# Mutations in a minibinder against a nucleotidyltransferase domain protein

The target was a nucleotidyltransferase domain-containing protein from Sphingobacteriales.

Target sequence: MEARRKQILQWLKSILDKHLGNTYRAFVFGSQANFSNLKHADIDLGILSDMPITSIQLMQINDAIEELPMLYNIDIIDFNLVDAKFRSIALQNIEWI

Starting binder, 89 residues: PSEFEELEKLREEYKKEGYAEIAEDIVEALKKAFEKGLTKEEVYEILLSIKEKFLKEKKASPSYVYALEKIVQQFYKPFLRLLRRKKAQ

The site on the target comprised a helical face (Leu58, Met59, Asn62, Asp63, Glu66, Glu67), strands bearing acidic residues (Asp42, Asp44, Asp75), and a hydrophobic patch (Phe29, Ile77, Leu81, Val82, Phe86). All structures and changes in binding were computed, and none was checked by experiment. Every mutation was made in the binder, on the current lead.

## 1. Q73D and Q74N

Introducing Q73D and Q74N greatly decreased predicted affinity relative to the starting design. On binder helix 4, Gln73 had rested against target Leu58 and hydrogen-bonded to Asn62 and the Ile76 backbone, while Gln74 had bonded to target Asn73 and Asp75. The mutant could not be placed reliably. The shorter side chains probably fell short of these partners, and aspartate added negative charge near an acidic surface.

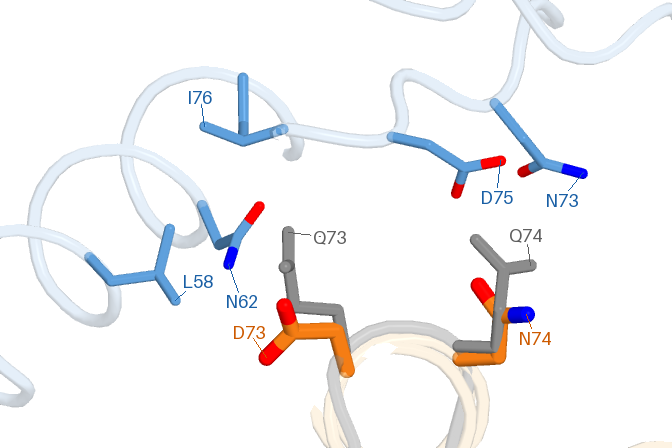
Q73D and Q74N near target Leu58, Asn62 and Asp75, with old side chains gray, new ones orange and target residues blue. Each close-up shows one of several predicted models, with close polar atoms joined by dashes; the description keeps to bonds found in a majority of the models.

## 2. P62S and Q74R

The mutant carrying P62S and Q74R outperformed the current lead in the predictions and replaced it. On helix 4, Pro62 had only leaned on target Asp83, whereas Ser62 hydrogen-bonded to its side chain and backbone and contacted target Val82 and Phe86. Binder Arg74 replaced neutral hydrogen bonds with salt bridges to target Asp42 and Asp75, although binder Lys70 and Lys77 lost their bridges to Asp75. Either mutation could explain the gain.

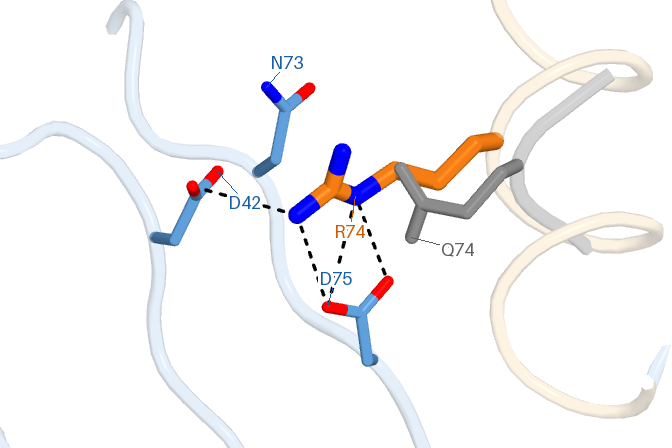
Q74R beside target Asp42, Asn73 and Asp75.

## 3. Y76R

Y76R was expected to weaken binding severely. Tyr76, on binder helix 4, had lain across target Met59, Asn62 and Asp63 and hydrogen-bonded to Asp63. Arginine gave no dependable bound structure, suggesting that a complementary charge could not replace the ring's packing.

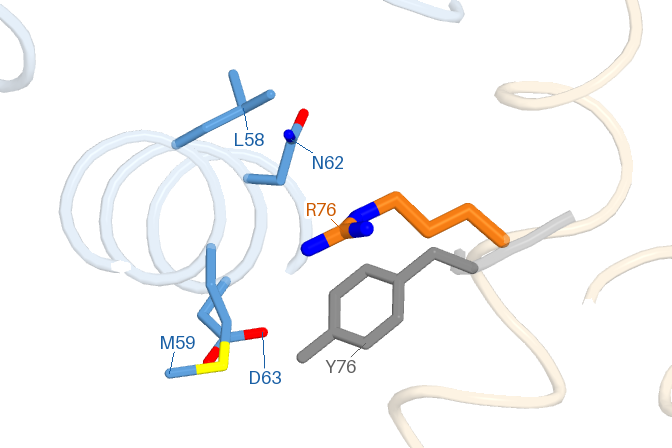
Y76R beside target Met59, Asn62 and Asp63.

## 4. E69D, K70Y and R81K

Introducing E69D, K70Y and R81K into helix 4 sharply decreased predicted affinity. Binder Glu69 had contacted target Leu81, while Lys70 and Arg81 had formed salt bridges with target Asp44 and Glu66, respectively. The mutant's placement was uncertain. Losing the charge at position 70 was a plausible cause, but the shortened side chains may also have contributed.

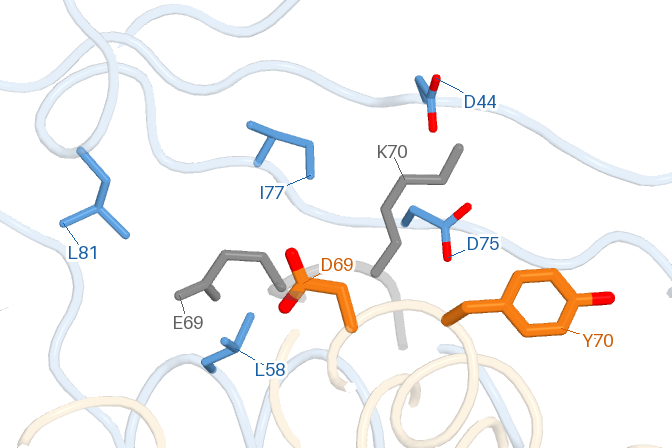
E69D and K70Y, overlaid on the earlier design's pose, near target Asp44, Asp75 and Leu81.

## 5. E41W and K70M

The E41W and K70M mutant was predicted to fall far short of the current lead. Glu41, on binder helix 3, had touched target Met59, and no trustworthy complex emerged with tryptophan there and methionine at position 70. Methionine resembles lysine in shape but cannot form the salt bridge to target Asp44. The bulk of tryptophan offered another explanation.

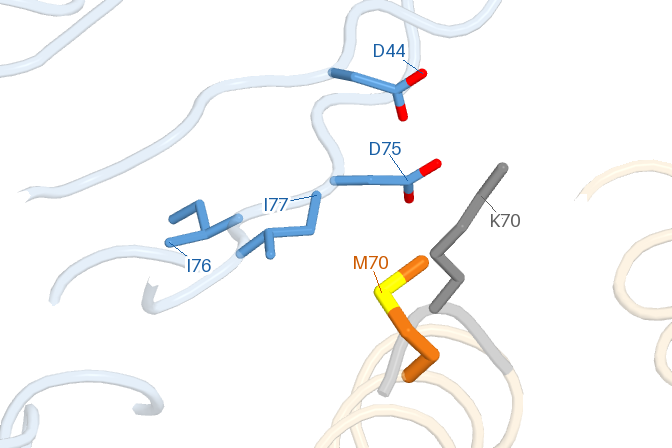
K70M beside target Asp44, Asp75 and Ile77.

## 6. K70H

K70H alone was expected to weaken binding greatly. Binder Lys70 had run along target Asp75 and paired with Asp44, whereas the mutant had no well-defined binding mode. Histidine is shorter and mostly neutral, so this result, like those involving tyrosine and methionine, suggested a need for a long, positive side chain.

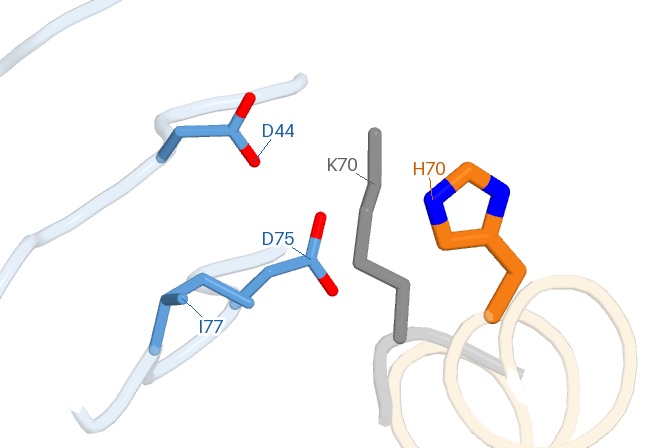
K70H, overlaid on the earlier design's pose, near target Asp44, Asp75 and Ile77.

## 7. R74K and R84K

Introducing R74K and R84K into helix 4 greatly lowered predicted affinity. Binder Arg74 had bridged target Asp42 and Asp75, and Arg84 had paired with target Glu67. Charge was conserved, yet the mutant could not be positioned with confidence. Arginine's reach and broad guanidinium group probably mattered at one or both positions.

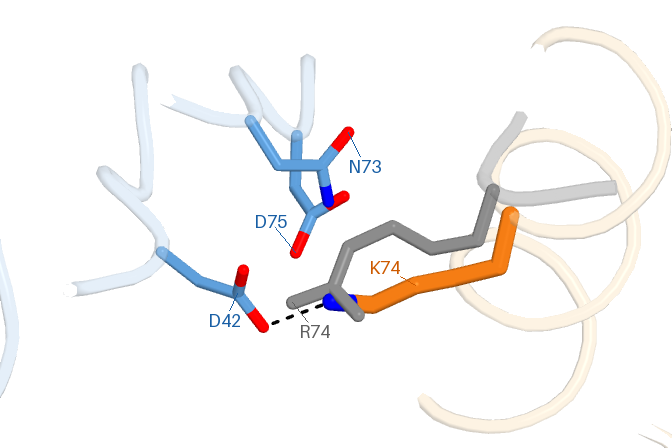
R74K beside target Asp42, Asn73 and Asp75.

## 8. E3P, E13K and K51M

The set E3P, E13K and K51M underperformed the current lead in the predictions. These binder positions, in a loop, helix 1 and helix 3, made no lasting target contact before or after. Elsewhere, binder Glu69 lost touch with target Leu81, and Arg74 gained packing against target Asp42. The contacts did not clearly explain the decline.

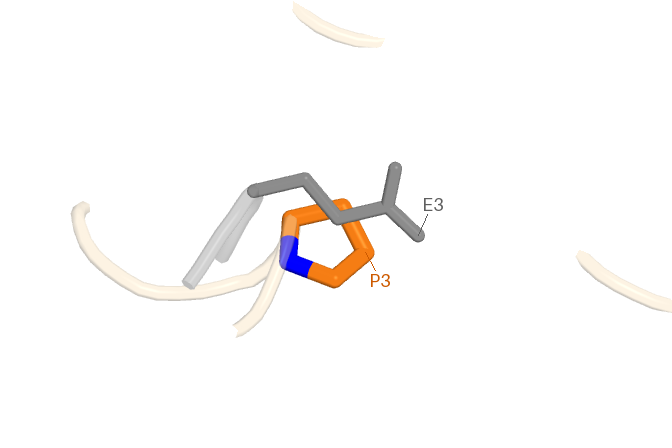
E3P, with no target residue close enough to draw.

## 9. R84A

R84A was expected to weaken binding. Arg84, on binder helix 4, had formed a salt bridge with target Glu67, while alanine made no persistent contact. That ion pair therefore appeared useful, although the modelled complex survived without it.

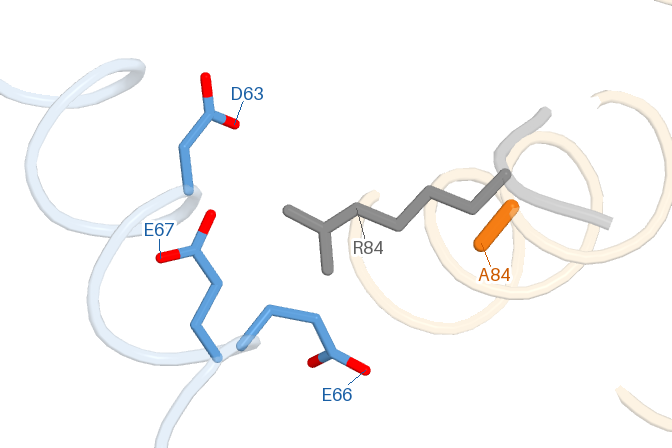
R84A near target Asp63, Glu66 and Glu67.

## 10. S63F and Y66K

Introducing S63F and Y66K into helix 4 steeply decreased predicted affinity. Binder Ser63 had only grazed target Phe86, but Tyr66 had nestled among target Phe29, Ile77 and Phe86 while hydrogen-bonding to Asp44. No reliable complex was obtained. Lysine probably fitted this hydrophobic patch poorly, though the new phenylalanine may also have crowded it.

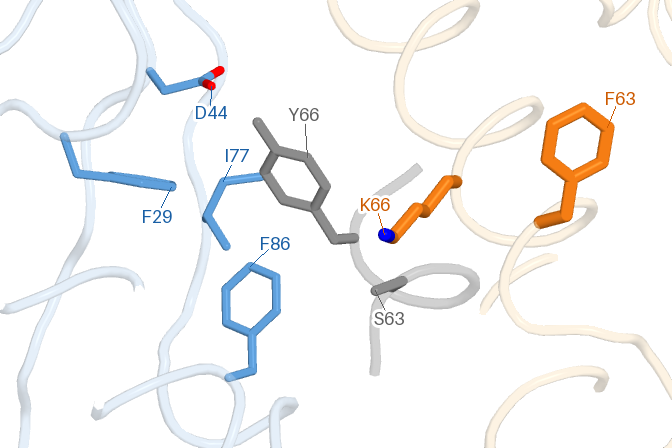
S63F and Y66K, overlaid on the earlier design's pose, near target Phe29, Asp44, Ile77 and Phe86.

## 11. V65W, Y66K and R81H

The V65W, Y66K and R81H mutant ranked far below the current lead in predicted binding, and its position on the target was unresolved. On helix 4, it lost the Tyr66 ring and the arginine that had paired with target Glu66, and gained bulk where Val65 had brushed target Leu81. The recurrence of Y66K cast suspicion on that mutation without isolating it.

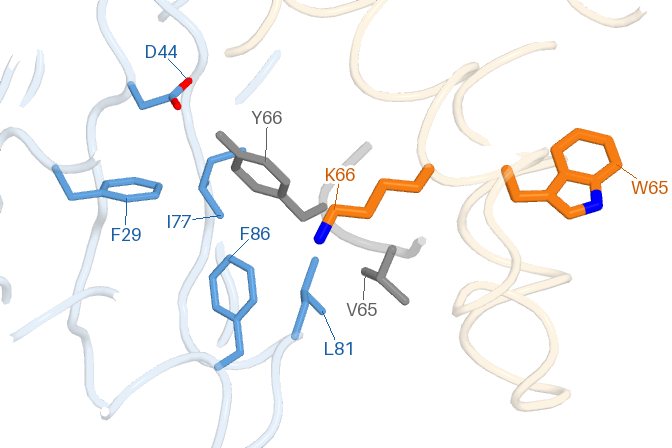
V65W and Y66K, overlaid on the earlier design's pose, near target Phe29, Ile77, Leu81 and Phe86.

## 12. Y44F

Y44F was expected to improve binding greatly, and the mutant became the current lead. On binder helix 3, Tyr44 had contacted target Met59, whereas Phe44 engaged Leu58 as well. Binder Gln73 also gained packing against target Asn62. Removing a hydroxyl that made no hydrogen bond to the target probably let the ring settle against these nonpolar side chains.

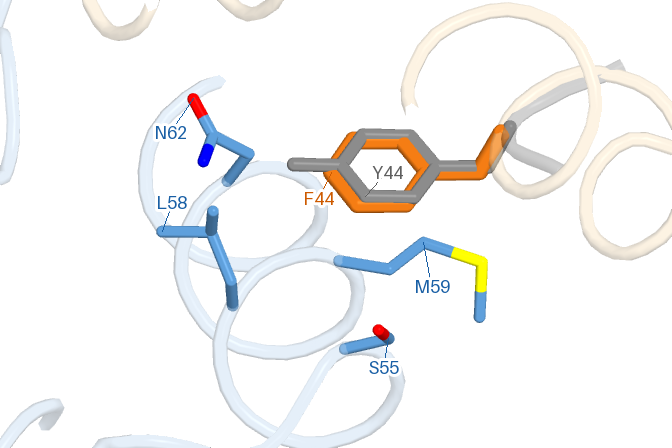
Y44F beside target Ser55, Leu58, Met59 and Asn62.

## 13. A60S

Introducing A60S greatly decreased predicted affinity, leaving no convincing bound arrangement. Ala60 lay in a binder loop without stable target contact, so the contacts offered no explanation. An effect on the binder's own conformation was possible.

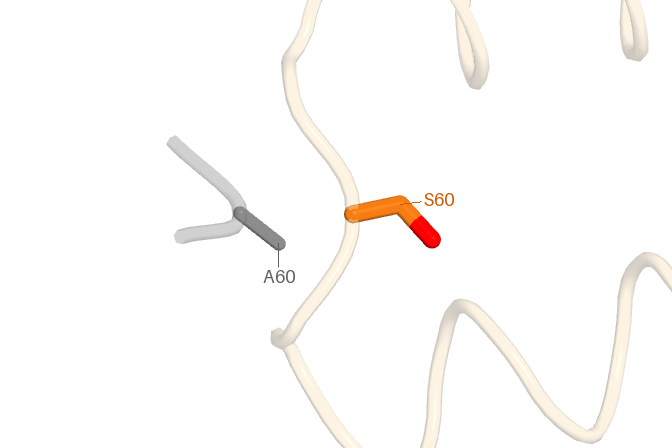
A60S, overlaid on the earlier design's pose, with no target residue close enough to draw.

## 14. L38K, L48E and E69M

The combination of L38K, L48E and E69M was predicted to outperform the current lead and was carried forward. On helix 4, Met69 kept the contact with target Leu81 and added Ile77, plausibly suiting that hydrophobic surface better than glutamate. On helix 3, Leu48 had rested on target Ser55, while Glu48 only skimmed Ser55 and Leu58. Binder loop position 38 stayed out of contact. No mutation could be credited individually.

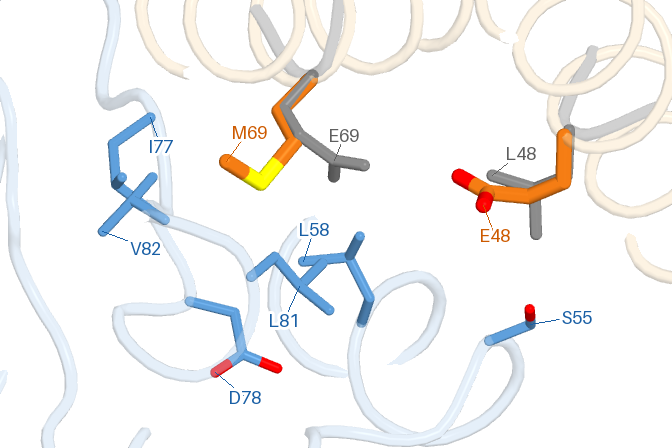
E69M and L48E near target Ser55, Leu58, Ile77 and Leu81.

## 15. K40L, A67T and L80K

Together, K40L, A67T and L80K were expected to weaken binding. On helix 3, Leu40 lost the lysine's salt bridge to target Asp63 and scarcely reached Met59. On helix 4, Lys80 formed its own bridge to Asp63 but lost the leucine's packing against target Glu66, and binder position 67 made no steady contact either way. The relocated charge apparently did not offset the losses.

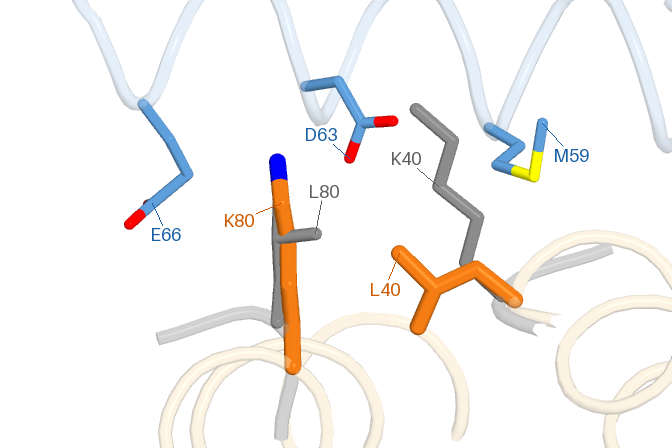
K40L and L80K near target Met59, Asp63 and Glu66.

## 16. R74Y

Introducing R74Y decreased predicted affinity. Tyr74, on binder helix 4, contacted target His40, Ala41 and Asp75, hydrogen-bonding to Asp75 and the Ala41 backbone, and binder Lys70 regained its bridge to Asp75. These additions seemed to be worth less than arginine's salt bridges to target Asp42 and Asp75.

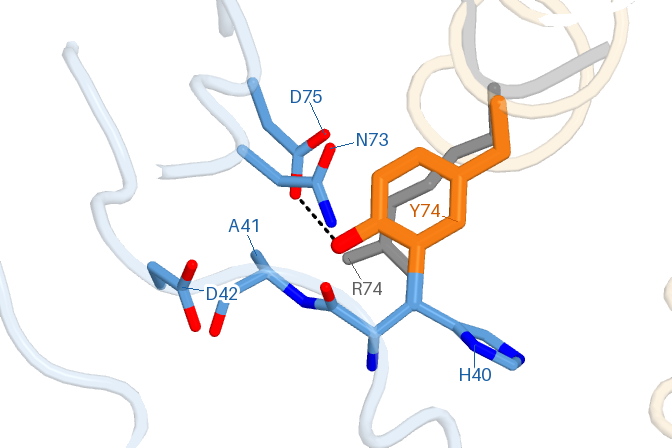
R74Y beside target His40, Ala41, Asp42 and Asp75.

## Final design and target preferences

Mutant 14 was the best overall and ranked far above the starting design in predicted binding. It carried L38K, Y44F, L48E, P62S, E69M and Q74R, and its interface was modelled with confidence.

Final sequence: PSEFEELEKLREEYKKEGYAEIAEDIVEALKKAFEKGKTKEEVFEILESIKEKFLKEKKASSSYVYALMKIVQRFYKPFLRLLRRKKAQ

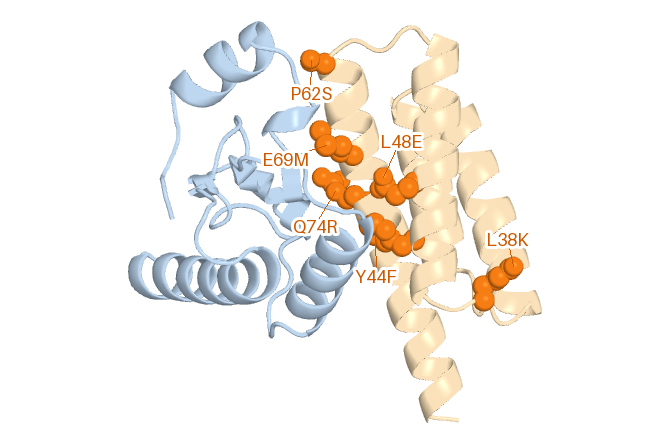
The final complex, with the target pale blue, the binder pale orange and side chains that differ from the start as orange spheres.

The predictions favored a binder that met the target's acidic residues with long, positive side chains, mostly from helix 4. Binder Lys70 paired with target Asp44, Arg74 with Asp42 and Asp75, and Arg84 with Glu67. Binder Lys40 and Arg81 paired with target Asp63 and Glu66, but were changed only in combinations.

Nonpolar parts of the site favored aromatic binder residues: phenylalanine at 44, and tyrosine at 76 and probably 66, where the hydroxyl had an aspartate partner. Evidence from combined mutations also supported methionine at 69 for packing, and serine at 62 and glutamine at 73 for hydrogen bonds to the target backbone.

The predictions argued against neutralizing or shortening the salt-bridging side chains, exchanging interface rings for charged residues, and assuming that positions outside the interface, such as binder Ala60, could be changed freely.